The target is the delta subunit of DNA polymerase III from Paracoccaceae, or possibly one domain of it. The site is mostly helical, with hydrophobic side chains lying among glutamates and numerous arginines.

Target sequence: MTLSHPGLATLRRPGLLMQAARHGLAHYRRARLLPRLLGGETRPERALPRLIEAEARLEETRLRGDAAYSIPAHVEMLVALLAEARLAAGRPVG

Starting nanobody (VHH): EVQLVESGGGLVQTGDSLRLSCAASGSDISEYLSAWFRQAPGKQRELVARVDGGGRTNYADFAKVRFTISRDTAKQTVYLQMSSLRPEDTAVYYCAVVTDYDLYWGQGTQVTVSS

Co-folded model of the target and the binder:
């Protein structure tokens, strides 16, 4: 049984979720994934804030135990988020 | 790892200014994206402003004129200077940092603007 402060639980994603996202970075295909996640938006300066907003919404559904919450969908969002942050900074993905 | 602590929120009146601070500890955040988001009751969290590792800034439309994001790398602190505050700016303000490997959020600081 995991004992955690409510604030700490909301500040961090589960470690296994983040590990899955990090592994997915090597296979990130921007042209395939990003338009699906954002409904067509792919410009880097607009994509990243929307990914952060969308990821935050997914996390809220995870914490509420929403029946529609999908671990694979959350992993994909985190992969795109981490990858786009690296690309915006001029750093390699993978 | 990074820990983020927001401060500087409070109750103010319309027209006032506030400066929010987001202190980062753990790892150096200078090369990474830092951002401020806000969430009003019943609304979705929304971008206010962001600054990337190169110092390039971007603002939501509502924030372009009245808010300024900045970063002090020596102090590892991200600031949001807010001026001409209005009741619609009432929200919890969250700091976020996206590194190469992780996404970090602070617990938020409440800003309440009374008329």
């Amino acid at each position: 049984m995991t004992l955690s402060h409510p604030g700490l639980a909301t500040l961090r994603r589960p470690g296994l979720l983040m590990q899955a996202a990090r592994h997915g970075l090597a296979h990130y295909r921007r042209a395939r994934l990003l338009p699906r996640l954002l409904g067509g938006e792919t410009r880097p300066e607009r994509a990243l804030p929307r990914l952060i907003e969308a990821e935050a919404r997914l996390e809220e559904t995870r914490l509420r135990g929403d029946a529609a919450y999908s671990i694979p969908a959350h992993v994909e969002m985190l992969v795109a988020l981490l990858a786009e942050a690296r690309l915006a900074a001029g750093r390699p993905v993978g | 790892e990074v820990q983020l602590v927001e401060s500087g929120g409070g109750l103010v009146q319309t027209g006032d200014s506030l400066r929010l601070s987001c202190a980062a500890s753990g790892s150096d955040i200078s090369e990474y994206l830092s951002a401020w988001f806000r969430q009003a009751p019943g609304k979705q969290r929304e971008l206010v402003a962001r600054v990337d590792g190169g110092g390039r800034t971007n603002y939501a439309d509502f924030a372009k004129v009245r808010f300024t994001i900045s970063r002090d790398t020596a102090k590892q602190t991200v600031y949001l200077q807010m001026s001409s505050l209005r009741p619609e700016d009432t929200a919890v303000y969250y700091c976020a940092v996206v590194t190469d490997y992780d996404l970090y959020w602070g617990q938020g600081t409440q800003v309440t603007v009374s008329s």

Numbering is sequential along each chain and follows no antibody scheme. The nanobody meets the target through its three variable loops (CDRs) and its framework. Every structure and binding outcome here is computed, not measured. Each variant is made from the best design so far, called the parent.

## Variant 1: N58D

Binder Asn58, in CDR2, only grazes target Glu45. With N58D, predicted recognition of the target roughly equals the parent's. Aspartate stays just as peripheral, which probably explains why its charge matters little. The parent is kept.

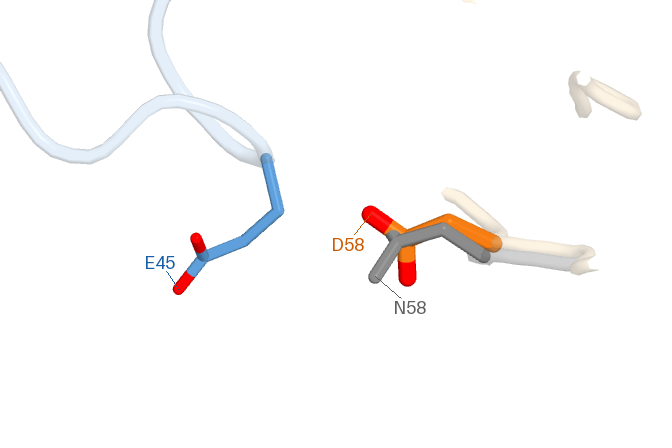
N58D beside target Glu45, with the old side chain gray, the new one orange and the target blue. These views use one predicted model apiece and draw its polar contacts as dashes; only those that persist from model to model count as bonds in the text.

## Variant 2: R56G/D102V

Binder Arg56, in CDR2, has no lasting target contact, while Asp102, in CDR3, forms a salt bridge with target Arg22. Against the parent, this variant ranks far lower for predicted binding and is dropped. No reliable complex emerges. Losing the charge pair is a plausible cause, though glycine could also loosen CDR2.

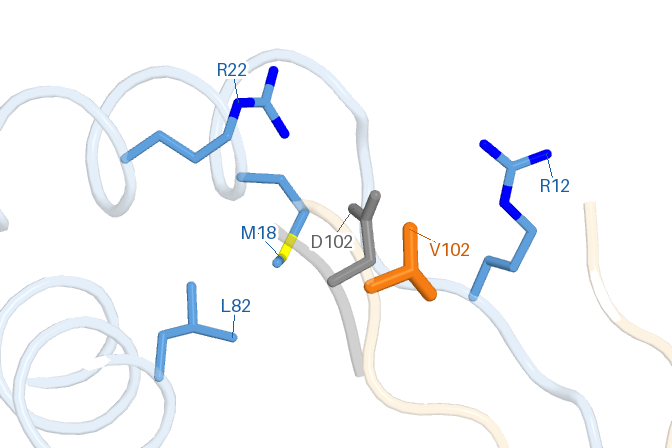
D102V with target Arg12, Met18, Arg22 and Leu82.

## Variant 3: L103N

Leu103, in CDR3, lightly brushes target Arg13, Met18, Glu55 and Leu81. L103N is predicted to reduce affinity sharply. The nanobody cannot be placed with confidence, which such faint contacts hardly explain. Leucine may shield hydrophobic surface or support the loop in a way polar asparagine cannot.

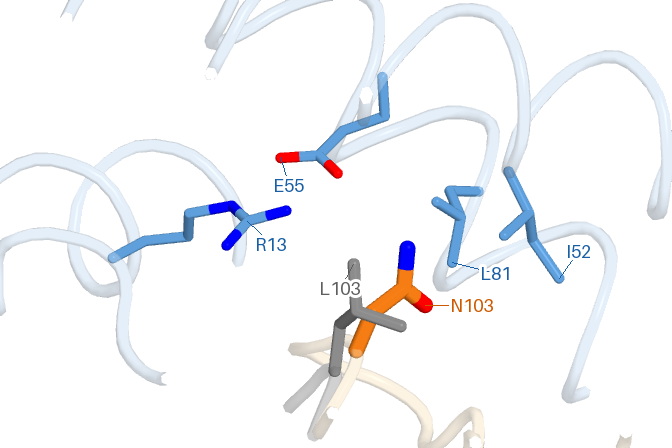
L103N overlaid on the parent's pose, with target Arg13, Ile52, Glu55 and Leu81.

## Variant 4: D100E/Y101V

In CDR3, Asp100 forms salt bridges with target Arg86 and Arg91, while Tyr101 rests against target Arg22 and hydrogen-bonds to it through the backbone. In the model, the pair seems to diminish affinity.

Val101 keeps the tyrosine's contacts, but Glu100 bridges only to target Arg91, and binder Glu31 and Tyr32 let go of that arginine. The longer acid may disturb this cluster, although the two mutations are not separated here.

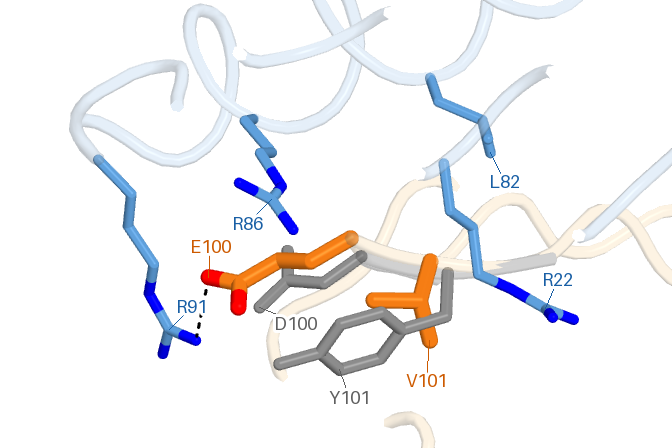
D100E/Y101V with target Arg22, Leu82, Arg86 and Arg91.

## Variant 5: Y32S/T57P

Tyr32, in CDR1, lies against target Arg91, and Thr57, in CDR2, makes no consistent contact. Here the prediction is much weaker binding, with no dependable bound arrangement. Serine removes a ring that can support arginine's flat end, and proline constrains the backbone, so either could be responsible.

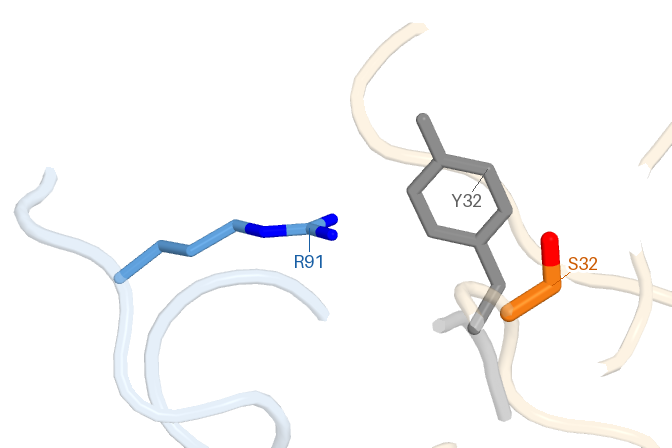
Y32S beside target Arg91.

## Variant 6: V98A

Val98, in CDR3, nestles against target Leu81 and Ala85. With V98A, computed recognition is far poorer than the parent's, and the binder's position becomes uncertain. Trimming valine to alanine probably leaves a gap against this hydrophobic patch.

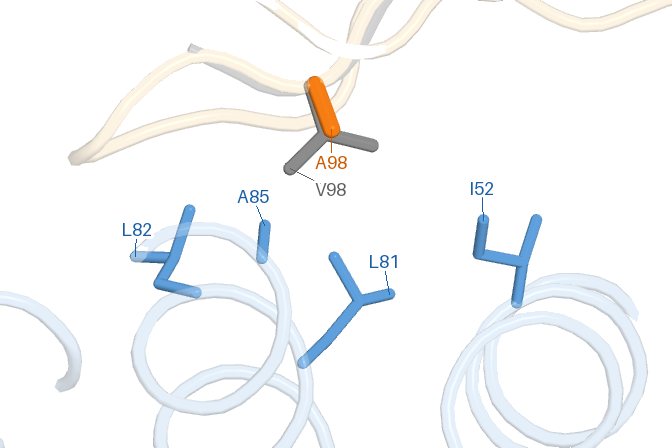
V98A overlaid on the parent's pose, with target Ile52, Leu81, Leu82 and Ala85.

## Variant 7: E31D/L103Y

The backbone of Glu31, in CDR1, hydrogen-bonds to target Arg91, while binder Leu103 skims the surface around target Met18 and Leu81. The variant ranks far below the parent for modelled binding and yields no trustworthy complex. Since asparagine also fares badly at 103, a poor fit of the bulky tyrosine is plausible, but E31D may contribute.

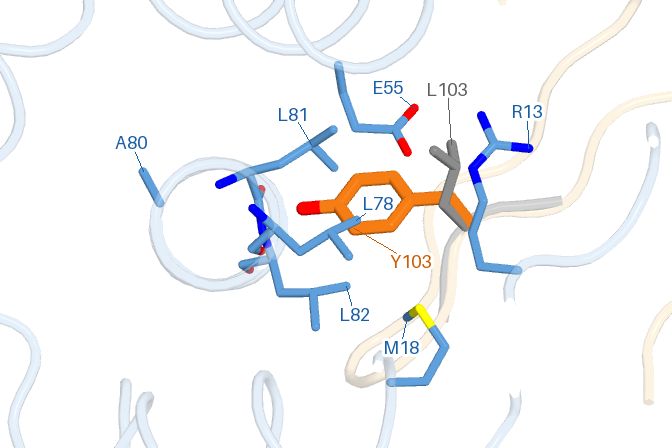
L103Y overlaid on the parent's pose, with target residues including Met18, Glu55, Leu78 and Leu81.

## Variant 8: V98I/D102F

These CDR3 mutations enlarge the valine touching target Leu81 and Ala85 and remove the acid paired with target Arg22. Together they are predicted to reduce affinity greatly. No convincing pose remains, so crowding and lost charge are both only candidate explanations. The starting design is still the parent.

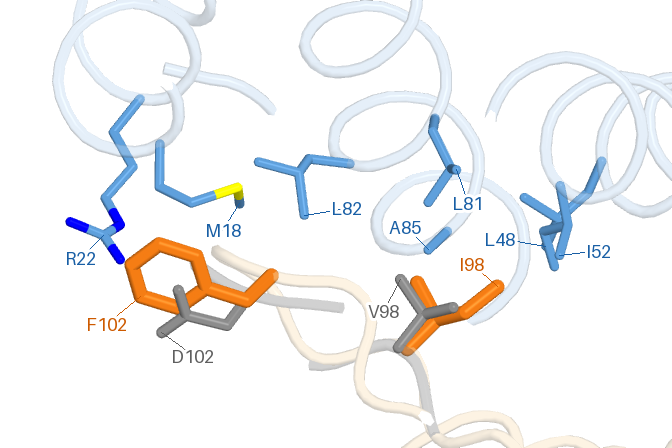
V98I/D102F overlaid on the parent's pose, with target residues including Arg22, Leu81 and Ala85.

## Variant 9: T57I/Y101D

Binder Thr57 has no regular partner, and Tyr101 meets target Arg22 through packing and a backbone hydrogen bond. T57I/Y101D seems to enhance predicted affinity and becomes the parent.

Asp101 preserves both contacts and adds a salt bridge to target Arg86, while Ile57 remains unengaged. An extra acid among arginines is the likelier explanation, though neither mutation is tested alone.

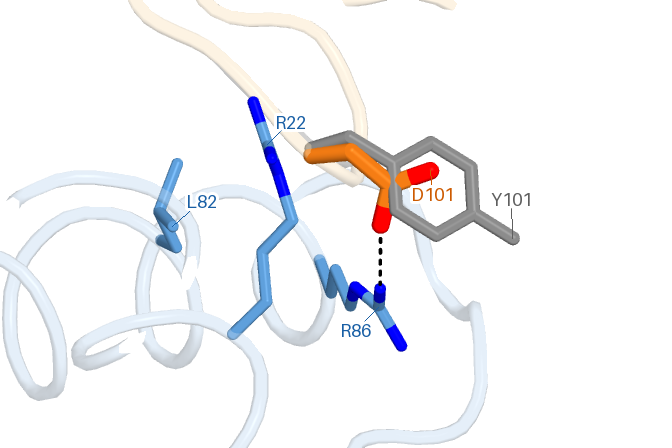
Y101D with target Arg22, Leu82 and Arg86.

## Variant 10: D102I

This time binder Asp102, the salt-bridge partner of target Arg22, changes alone. The upshot is far worse predicted binding, without a credible docked structure. The charge pair probably anchors CDR3, an inference that also fits the variants carrying valine or phenylalanine here.

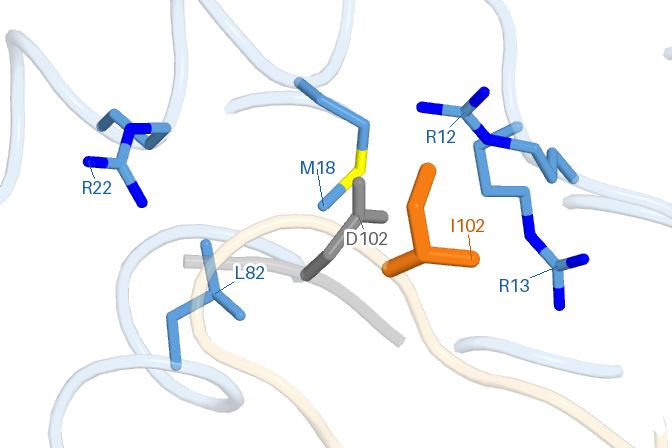
D102I with target Arg12, Arg13, Met18, Arg22 and Leu82.

## Variant 11: E31G/R50Y

Binder Glu31 holds target Arg91 by a backbone hydrogen bond. Arg50, in CDR2, bonds to the backbone of target Glu45 and leans on target Pro49. With E31G/R50Y, predicted recognition is greatly improved, and both mutations carry forward.

Gly31 retains the backbone bond, and Tyr50 covers target Leu48, Pro49 and Ile52. Binder Asp52 and Arg56 now reach target Ala88, although Asp101 loses its salt bridge and Val98 leaves target Leu81. The hydrophobic patch probably suits a ring better than a charged group, but glycine may share the credit.

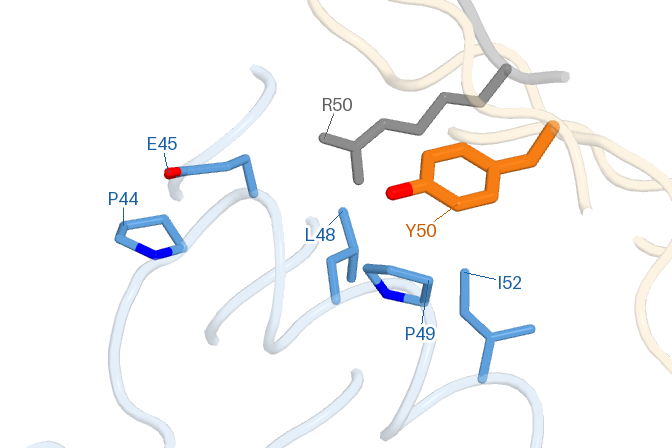
R50Y with target Pro44, Glu45, Leu48, Pro49 and Ile52.

## Variant 12: D101V

In this parent, binder Asp101 touches target Arg22 and makes a backbone hydrogen bond to it. D101V ranks lower for computed binding and is discarded. Valine keeps both interactions, so the contacts do not explain the loss. Longer-range attraction between aspartate and the nearby arginines might.

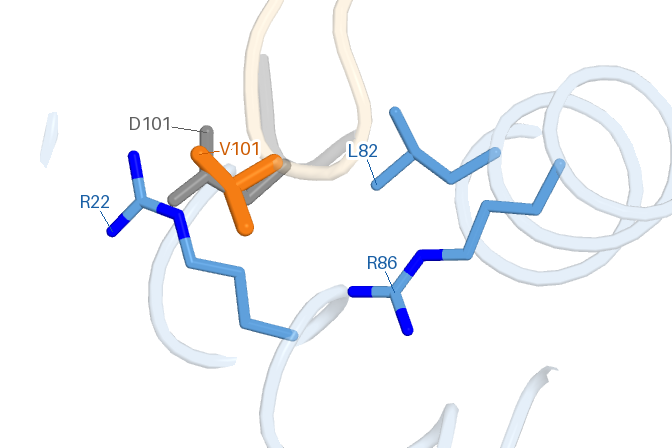
D101V with target Arg22, Leu82 and Arg86.

## Variant 13: Y50M

Binder Tyr50 spans target Leu48, Pro49 and Ile52. Y50M is predicted to enhance affinity and gives the new parent.

Methionine contacts target Leu48 and Pro49 but not Ile52. Elsewhere, binder Val98 regains target Leu81, binder Asp102 adds a salt bridge to target Arg12, and binder Arg56 moves from target Ala88 to Glu45. A flexible hydrophobic side chain may let the whole interface settle more comfortably.

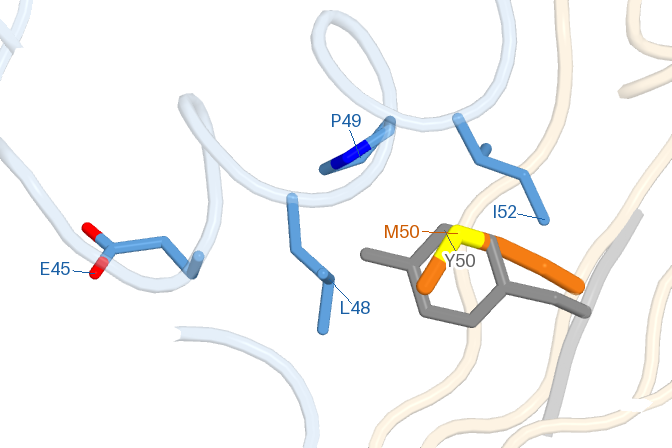
Y50M with target Glu45, Leu48, Pro49 and Ile52.

## Variant 14: D100L

Binder Asp100 sits against target Arg86 and Arg91, with a backbone hydrogen bond to the former and a salt bridge to the latter. D100L seems to diminish modelled affinity. Leucine keeps the packing and backbone bond, but the bridge disappears, CDR1 releases target Arg91, and binder Val98 loses target Leu81. The acid may help position the arginine for CDR1.

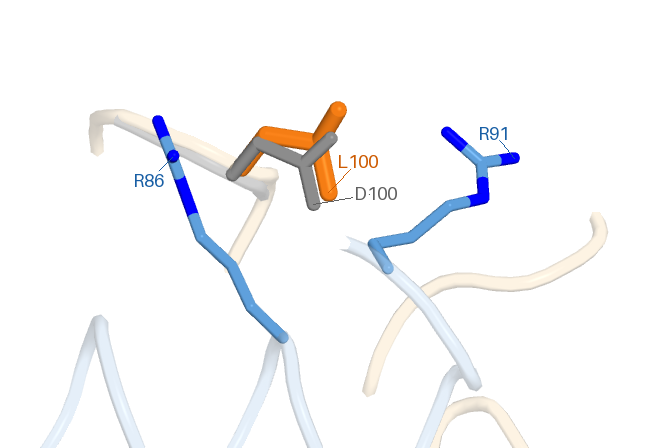
D100L with target Arg86 and Arg91.

## Variant 15: M50Y/D52M

In CDR2, Met50 contacts target Leu48 and Pro49, and Asp52 contacts target Ala88. This variant is expected to bind far worse than the parent.

Met52 still touches target Ala88, while Tyr50 keeps target Pro49 but trades Leu48 for a bond to the Glu45 backbone. Framework residues Phe37, Arg45 and Leu47 lose contacts, despite gains in CDR3. Restoring tyrosine undoes an earlier improvement, and the size of the drop suggests that D52M adds a cost.

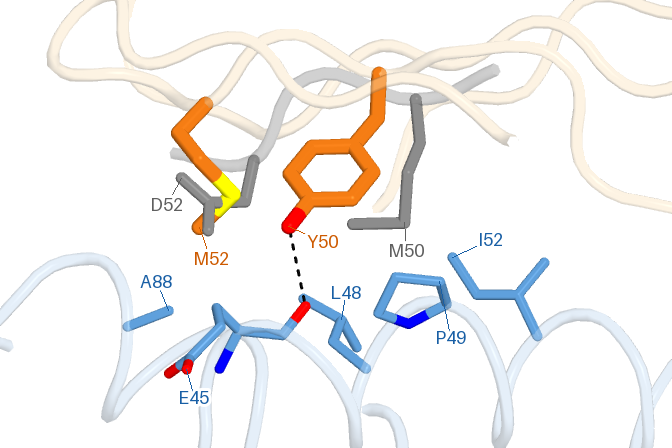
M50Y/D52M with target Glu45, Leu48, Pro49, Ile52 and Ala88.

## Variant 16: L103D

Binder Leu103 is loosely surrounded by target residues including Leu11, Met18, Glu55, Leu78 and Leu81. With L103D, predicted recognition is far poorer, and no well-defined complex forms. A carboxylate is probably costly among hydrophobic groups and near another acid. As with asparagine and tyrosine, a more polar residue appears unable to replace leucine.

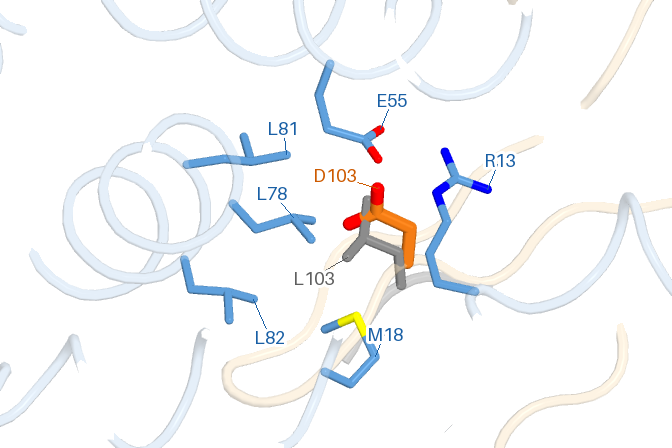
L103D overlaid on the parent's pose, with target residues including Met18, Glu55, Leu78 and Leu81.

## Variant 17: N58R/D100R

Binder Asn58 now rests on target Pro49, and binder Asp100 pairs with target Arg91. Against the parent, N58R/D100R ranks lower for predicted binding.

Arg58 touches target Glu45 but approaches target Arg46, while Arg100 loses the salt bridge and sits beside target Arg86. Some framework contacts also disappear. Repulsion between positive charges at either position could explain the decline.

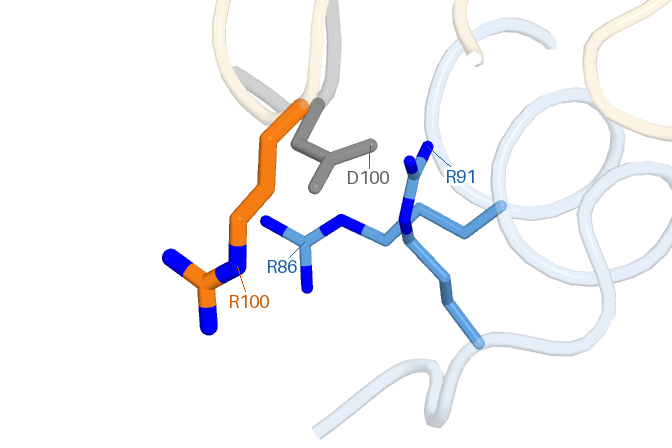
D100R with target Arg86 and Arg91.

## What this target wants from a binder

The best design is variant 13, which carries E31G/R50M/T57I/Y101D relative to the start. It ranks far higher for predicted binding than the starting nanobody, and its interface is modelled with confidence.

Final sequence: EVQLVESGGGLVQTGDSLRLSCAASGSDISGYLSAWFRQAPGKQRELVAMVDGGGRINYADFAKVRFTISRDTAKQTVYLQMSSLRPEDTAVYYCAVVTDDDLYWGQGTQVTVSS

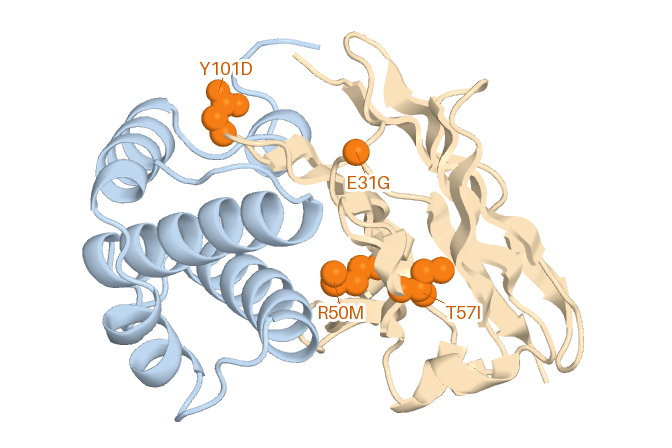
The final complex, with the target pale blue, the binder pale orange and side chains that differ from the start as orange spheres.

The predictions favor an acidic CDR3, with aspartates at 100, 101 and 102 facing target Arg12, Arg22, Arg86 and Arg91. They also favor well-fitted hydrophobic side chains: methionine at binder position 50 against target Leu48 and Pro49, valine at 98 against target Leu81, and leucine at 103 despite its light contacts.

Around these, binder Gly31 and Tyr32 hold target Arg91, and binder Asp52 meets target Ala88. Framework Phe37, Leu47 and Trp105 cover the target helix bearing Ile52 and Ala56, although no variant tests them.

The predictions argue against replacing the CDR3 acids with hydrophobic residues, shrinking Val98 or making position 103 polar. With less certainty, they also discourage adding positive charge beside the target's arginines.